# Nanobody substitutions against ribosomal protein uS5c

The target is uS5c, a protein of the small subunit of the chloroplast ribosome.

Target sequence, possibly a single domain: MQNMNEQQEQWQERVIQIRRVAKVVKGGKKLSFRVLVVVGNLNGCVGVGMGKAADVMSAVTKAVVDAKKQLINITLTPTNSIVHASQGRFSAAVVFLKPAASGSGVIAGGAVRSVMELAGIQNVLSKQLGGSNPLNNAKAALLALKSSSANAR

Starting nanobody (VHH): QVQLQESGGGLEQAGDSLRLSCAASGLTFSRTHSGWFRQAPGKEREFVAYISWSGDFTYYTNSVKGRFTISRDNAKNTVYLQMNSLKPEDTAVYYCARIRITITTRRGGKEDYWGQGTQVTVSS

Co-folded model of the target and the binder:
């Protein structure tokens, strides 16, 4: 993980899903929330996390902490894209990534778009080739990004 | 010292609208996630609505979806809850809350802030 100086201002978190989870207990139902977040520095460092708590605010906090434990680093091309076309698979989710020229934009939807943007990617083509689960697609995107890293020559 | 102040509560009839405000003082306002909670007599405090620090994500409990809207105005350091089509079941003390989450390698943590609450009463 790239050392982020405590004075750096580039870190962001983005919530990509909140779901209510009901748990049956003695005396009724107890409400819980599950939150998915993407955390990134817009400069090649990005992670995905999940948190559960009795309230949404606490769940967001837990998700950010979880994402921070799972950061990856990639090297961006001079055009803020990836070096190699790549594919990532996590559970039923399959994400394909392809480099794109300057000015192309981030061609991605849902969770994959959030991962690309917070990694600092400005030009990329993606396709979701498998299941639609947002967490799994975000994790598949991370695996694809790891595979796409530039090899120094 | 950070203080949150709710305002805008009151007595309304079913079907009416009401706008709650939550102003902050002494807080660096940016980078805080904000939410509204409510507590009816004899019940636990429950989540109502959430807005992310950037304002790009909102979330509502099922019973208020389509009727309530959370928003933020960073220039006024204020978060709002627009409450439309009020129902007697919305009767509660409404609390605003804010959190700041630290994203650094040296420390993790959050700072929680809560208001004093404002009463909303909806008669049939």

The target site combines strands, carrying E13, V15, I18, F33 and V39, with a helical face running from V56 to K68. Target W11 and D55 lie in adjoining loops. Much of this surface is hydrophobic, with charged side chains scattered through it.

Numbering is sequential along each chain and follows no antibody scheme. All structures and effects on binding are computed, so they are plausible estimates rather than measurements.

## Step 1: F to V at position 57

Changing F to V at position 57, in CDR2, makes the modelled interaction stronger. The phenylalanine lies along target V15, I16, Q17 and I18, whereas valine rests only on V15. Elsewhere, the backbone of binder I103 gains a hydrogen bond to target K68. A smaller side chain may let the whole binder settle better. V57 is carried forward.

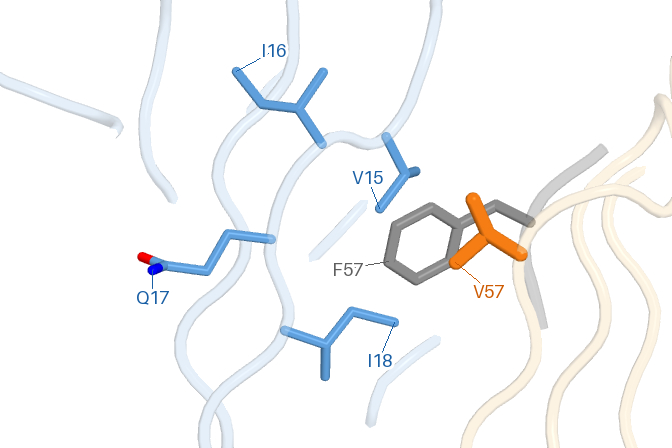
F to V at position 57 beside target V15 to I18, with the old side chain gray, the new one orange and target residues blue. Dashes in these pictures mark polar contacts in a single prediction; the discussion ignores those that don't recur across predictions.

## Step 2: I to G at position 103

I to G at position 103, in CDR3, is expected to hurt. Isoleucine fits against target W11, Q12, V39 and K68, while glycine only grazes K68. Binder Y59 also loses its hydrogen bond to the target R20 backbone. Glycine probably uncovers a hydrophobic patch and loosens the loop, and I103 stays.

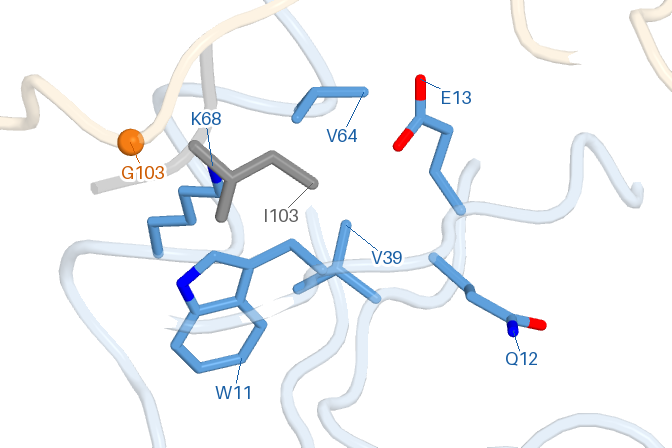
I to G at position 103, near target W11, V39, V64 and K68.

## Step 3: S to A at position 34, I to L at 99, T to D at 104

With these three substitutions, the modelled interaction gets much weaker. Beforehand, binder S34 in CDR1 brushes target M57, while in CDR3 I99 rests on that methionine and T104 just reaches target K68. The variant cannot be placed reliably on the target, so contacts do not reveal which change is responsible. The set is dropped.

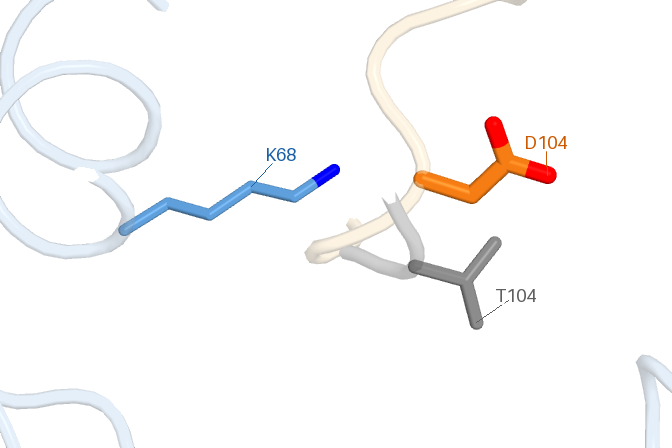
T to D at position 104, beside target K68.

## Step 4: I to Y at position 101

The modelled interaction weakens with I to Y at position 101, in CDR3. Tyrosine keeps the isoleucine's contacts with target V60, T61 and V64, reaches E13 and hydrogen-bonds to T61. However, binder H33 leaves target V60, and binder I103 loses its backbone bond to target K68. The bulky ring may gain its contacts at its neighbours' expense. I101 remains.

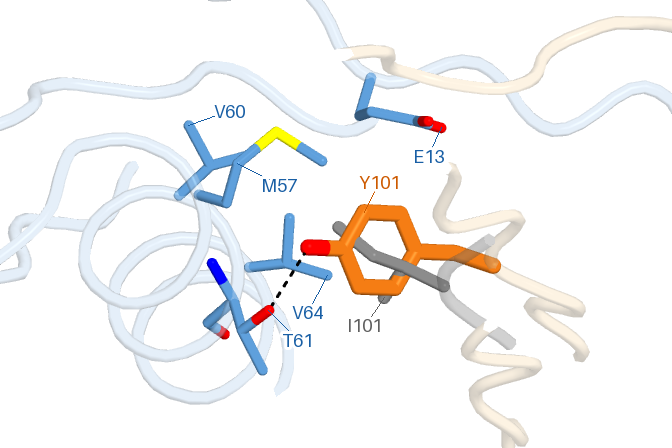
I to Y at position 101, among target E13, V60, T61 and V64.

## Step 5: I to L at position 99, T to S at 105, G to V at 108, D to I at 112

Together, these CDR3 substitutions are expected to help. Binder positions 105 and 108 previously have no lasting contact. Now V108 lies against target V64, V65 and K68, and the binder's S105 backbone hydrogen-bonds to that lysine. Binder L99 takes over the contact with target M57, and position 112 stays clear of the target.

Binder I101 loses target T61, and binder I103 its bond to target K68. Added hydrophobic cover on the helix plausibly outweighs these losses, though no substitution is tested alone. All four are carried forward.

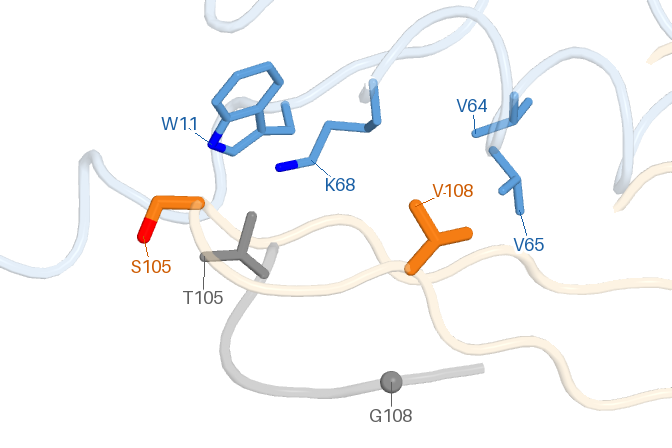
G to V at position 108 and T to S at 105 near target V64, V65 and K68, with the old binder laid onto the new pose.

## Step 6: G to T at position 109

G to T at position 109, in CDR3, leaves the modelled interaction about the same. Neither residue engages the target steadily. Target E13 gains contact with binder H33 but loses its salt bridge to binder R31, possibly an even trade. The best design so far keeps G109.

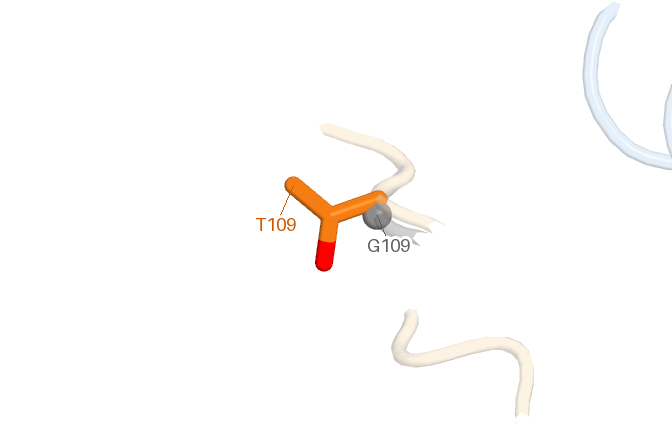
G to T at position 109, with no target residue close enough to draw.

## Step 7: S to M at position 34, W to Q at 53, V to D at 108

This combination is expected to hurt badly. Binder D108 hardly meets target V64, V65 and K68, which valine covers. In CDR2, Q53 keeps the tryptophan's hydrogen bond to the target E13 backbone and adds one to its side chain, but gives up target Q12. Binder residue 34 still only skims target M57.

Binder R31, Y50 and S105 also lose their links to target E13, V60 and K68, respectively. A charge facing two valines is a likely cost, although the other changes may contribute. None is kept.

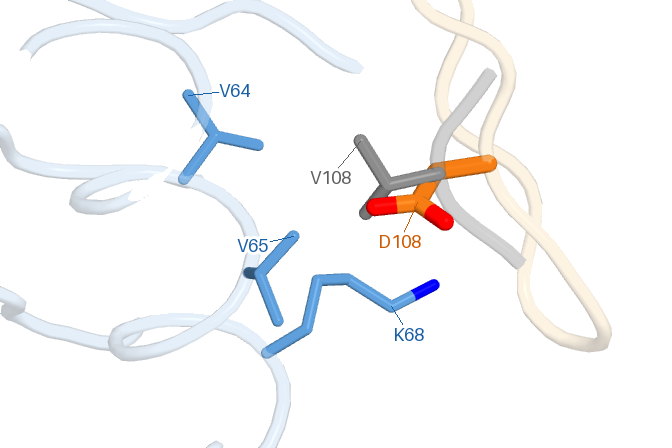
V to D at position 108, facing target V64, V65 and K68.

## Step 8: Y to G at position 50, V to T at 57, Y to F at 59

These CDR2 substitutions make little difference to predicted binding. Glycine gives up all of the tyrosine's contacts with target I18, V56, M57 and V60. Binder T57 loses target I18 but stays on V15 and hydrogen-bonds to its backbone. Binder F59 keeps target I18 and F33, and leans on R20 instead of bonding to its backbone. Binder I101 regains target T61.

The gains may offset the missing ring, but the contacts do not fully explain this tolerance. The best design so far is unchanged.

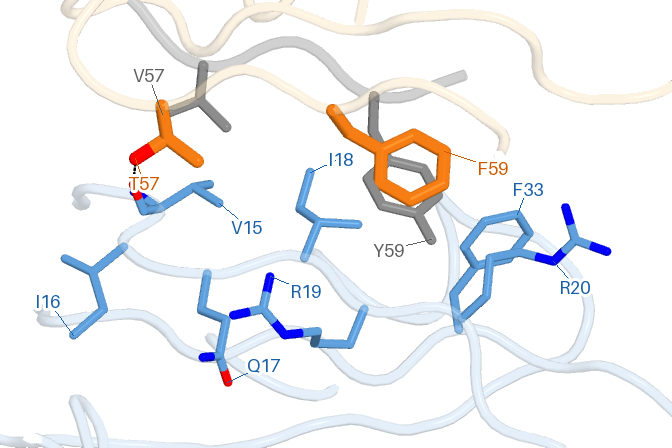
Y to F at position 59 and V to T at 57, near target V15, I18, R20 and F33.

## Step 9: F to D at position 29

The modelled interaction holds roughly steady after F to D at position 29, in CDR1. Neither side chain has a persistent target contact, which probably explains why so drastic a chemical change matters so little. F29 is retained.

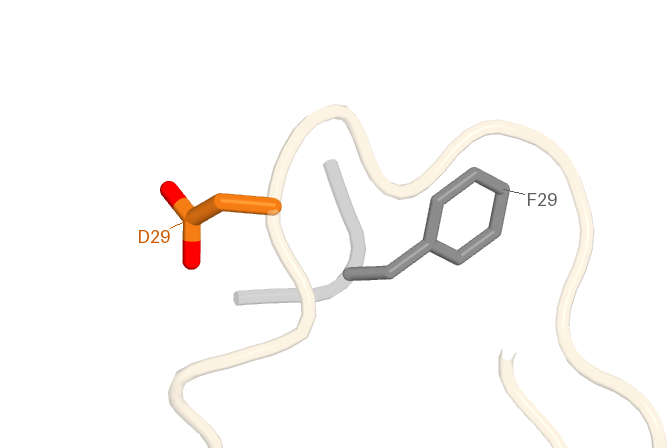
F to D at position 29, with no target residue within drawing range.

## Step 10: S to A at position 34, S to D at 54, K to S at 110

The modelled interaction gets stronger with this trio. Binder A34 brushes target M57 as serine does, and S110 in CDR3 keeps the lysine's contact with target T61. In CDR2, D54 comes just within reach of target R14. Target E13 gains contact with binder H33 and loses its salt bridge to binder R31.

Attraction between aspartate and arginine may help, but these small shifts do not settle the cause. All three are carried forward. Since A34 and L99 now both appear in improved designs, D104 becomes the likeliest culprit in step 3.

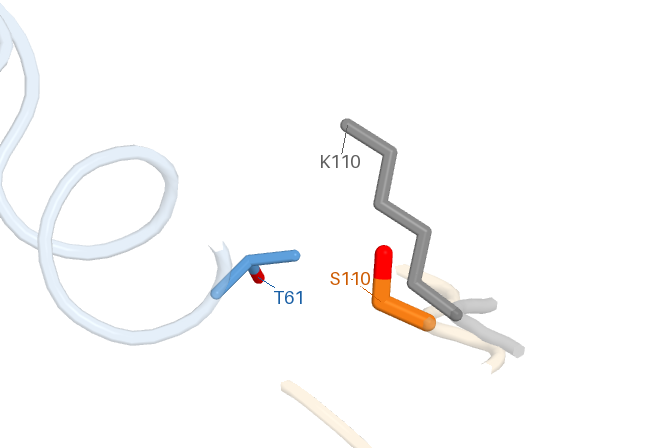
K to S at position 110, next to target T61.

## Step 11: G to A at position 35, D to R at 54, A to R at 97, I to V at 103

Overall, these four are expected neither to help nor to hurt. In CDR3, R97 forms a salt bridge with target D55, where alanine only grazes M57. Binder V103 keeps target W11 and K68 but no longer reaches V39 or V64. Binder R54 lies against target R14, bringing like charges together, and A35 in CDR1 remains marginal.

Binder H33, Y50 and V57 lose packing against target E13, M57 and I18, respectively. Gains and losses may cancel, and the set is not adopted.

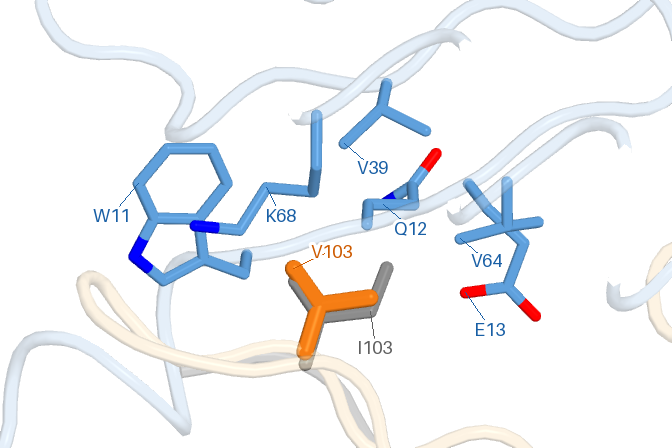
I to V at position 103, near target W11, V39, V64 and K68.

## Step 12: R to G at position 31, Y to S at 50, I to T at 103, R to H at 107

A far weaker modelled interaction follows these substitutions, and no dependable pose emerges. In the best design so far, R31 in CDR1 and R107 in CDR3 only skim target Q12 and K68, while binder Y50 and I103 each cover a hydrophobic patch. Making both of those smaller and more polar may be too much at once. All four are discarded.

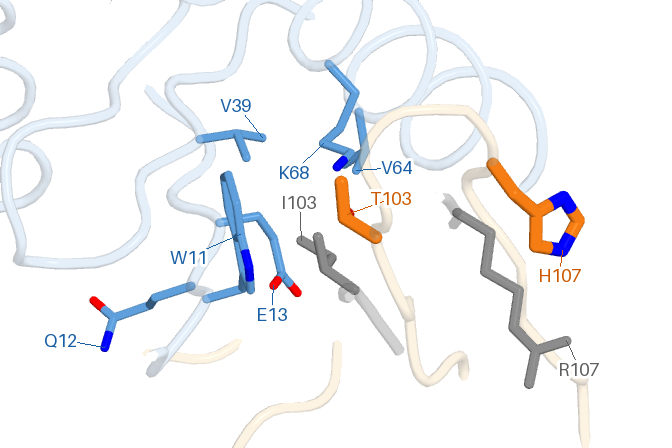
I to T at position 103 and R to H at 107, laid onto the earlier design's pose near target W11, V39, V64 and K68.

## Step 13: R to H at position 31, Y to I at 50, W to K at 53, I to K at 101

These changes are expected to hurt greatly, and the variant's placement is uncertain. Beforehand, binder R31 is peripheral, Y50 spans strand and helix, and W53 sits on target Q12. Binder I101 touches target E13 and V64. Lysines might seem suited to the nearby glutamate, but burying their charges could cost more than pairing returns. Nothing is carried forward.

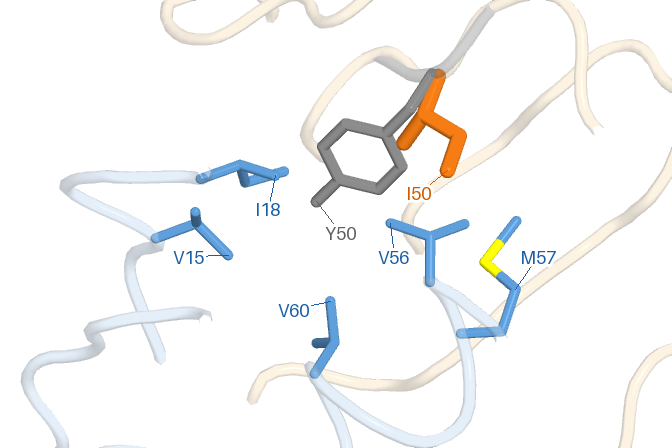
Y to I at position 50, laid onto the earlier design's pose near target I18, V56, M57 and V60.

## Step 14: A to L at position 34, Y to F at 50, Y to R at 59, S to Y at 105

This set weakens the modelled interaction. Binder L34, F50 and Y105 reproduce their predecessors' contacts. Binder R59 keeps only target I18, losing R19, F33 and R20, including the backbone hydrogen bond. Binder H33 and W53 also slip off target V60 and Q12, respectively. The missing ring at position 59 is the likeliest cause, perhaps worsened by positive charge near two target arginines. The best design so far stands.

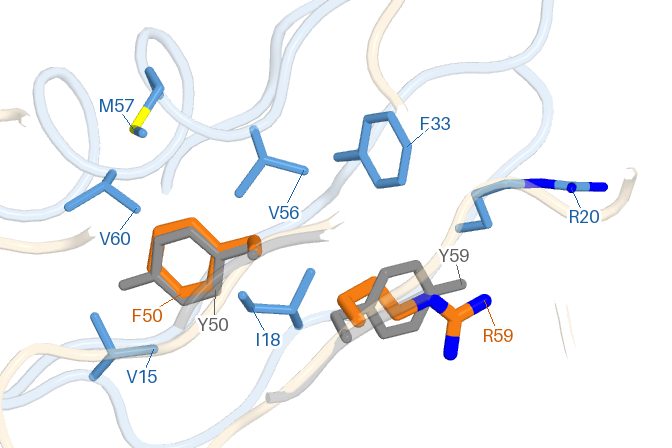
Y to F at position 50 and Y to R at 59, near target I18, R20, F33 and V56.

## Step 15: A to M at position 34, L to Y at 99, I to S at 103, R to W at 106

The modelled interaction becomes much weaker with these four, leaving no trustworthy pose. Before the change, binder L99 covers target M57 and V60, and binder I103 covers target W11, V39, V64 and K68. Binder A34 and R106 make only glancing contact. Crowding at 99 and lost hydrophobic surface at 103 are both plausible causes. The variant is set aside.

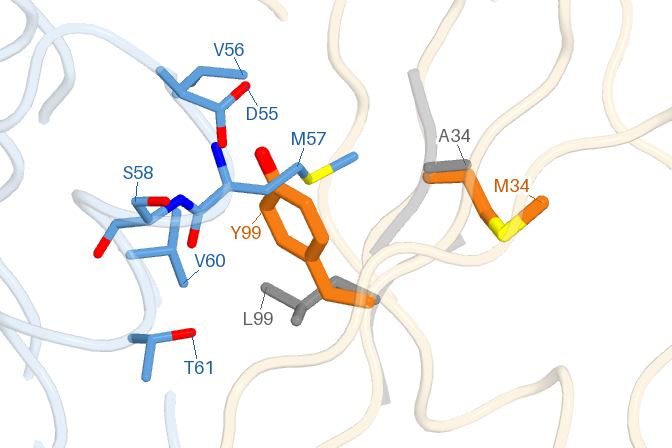
L to Y at position 99 and A to M at 34, laid onto the earlier design's pose near target V56, M57, V60 and T61.

## Step 16: R to M at position 31, H to R at 33, L to R at 99, S to P at 110

This group is expected to hurt severely, and its contacts cannot be assigned with confidence. It removes H33 in CDR1, which hydrogen-bonds to target E13 and rests on V60, along with the leucine covering target M57 and V60. Two arginines probably suit that hydrophobic surface poorly, and proline may distort CDR3 near target T61. None is retained.

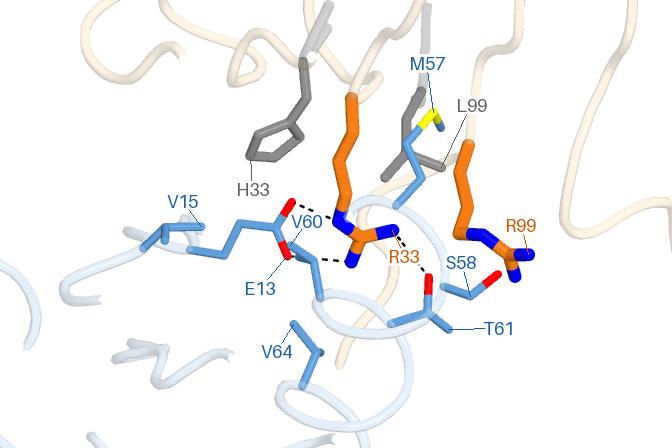
H to R at position 33 and L to R at 99, near target E13, M57, V60 and T61.

## Step 17: A to Y at position 34, Y to N at 50, Y to Q at 59, I to T at 101

Here the modelled interaction weakens sharply, with no convincing placement on the target. The two binder tyrosines that share target I18 become amides, and the isoleucine against target V64 becomes smaller and more polar. Lost hydrophobic contact may explain the result, as may a large ring replacing alanine at 34. The set is rejected.

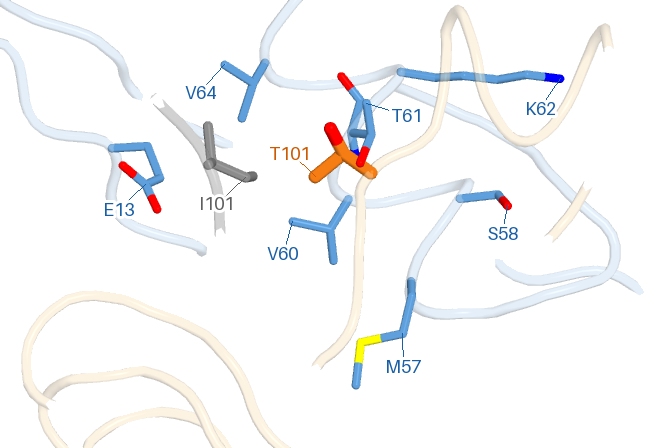
I to T at position 101, laid onto the earlier design's pose near target E13, V60, T61 and V64.

## Step 18: Y to F at position 50

On its own, Y to F at position 50 leaves predicted binding essentially unchanged. Both rings contact target I18, V56, M57 and V60. Binder S52 and I101 pick up target V15 and T61, respectively, while binder H33 loses target V60. The hydroxyl appears dispensable, suggesting that the loss in step 14 comes from the other substitutions. Y50 stays.

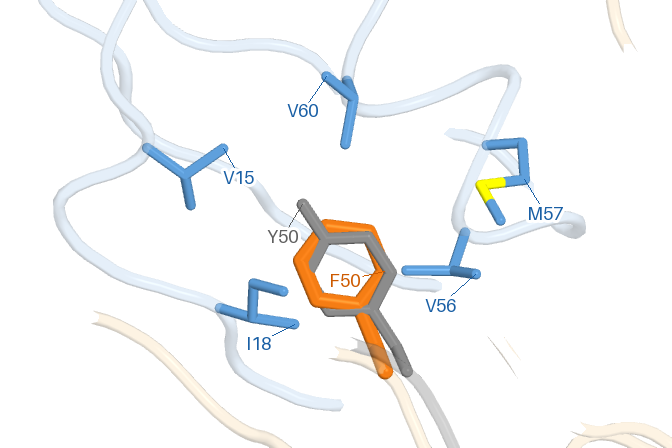
Y to F at position 50, among target I18, V56, M57 and V60.

## The best design overall

The design from step 10 is the best overall, with a confidently modelled interface and far better predicted binding than the start. It combines V57 from step 1, L99, S105, V108 and I112 from step 5, and A34, D54 and S110 from step 10.

Final sequence: QVQLQESGGGLEQAGDSLRLSCAASGLTFSRTHAGWFRQAPGKEREFVAYISWDGDVTYYTNSVKGRFTISRDNAKNTVYLQMNSLKPEDTAVYYCARLRITITSRRVGSEIYWGQGTQVTVSS

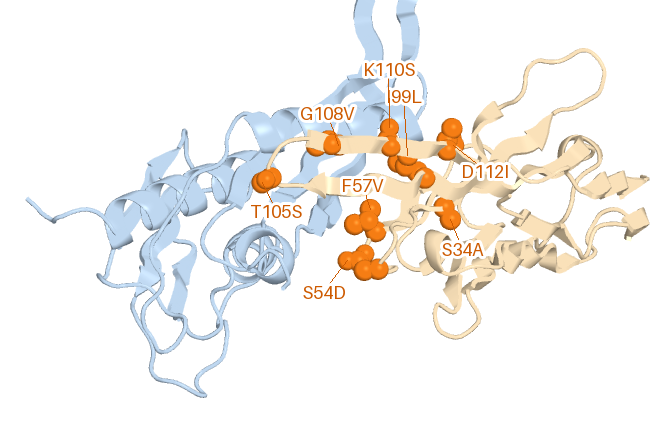
The final complex, with the target pale blue, the binder pale orange and side chains that differ from the start as orange spheres.

## What this target wants from a binder

Along the target helix, the predictions favor aliphatic CDR3 side chains. Binder L99 covers target M57 and V60, while binder I101, I103 and V108 gather around target V64. Single substitutions support isoleucine over tyrosine at 101, and over glycine at 103, which also reaches target W11 and V39.

On the strands, they favor valine over phenylalanine at binder position 57, and probably an aromatic ring at 59 against target I18 and F33. Binder position 50 accepts tyrosine or phenylalanine, and even glycine in one combination. Hydrogen bonds complete the interface, from binder H33 and W53 to target E13 and from the CDR3 backbone to target K68. Binder positions 29 and 109 tolerate the changes tried.

The predictions argue against stripping several hydrophobic contacts at once, and against charged side chains at binder positions 59, 99, 101, 104 and 108, although that evidence comes only from combined substitutions. Extra hydrogen bonds or salt bridges do not guarantee stronger predicted binding when packing is lost nearby.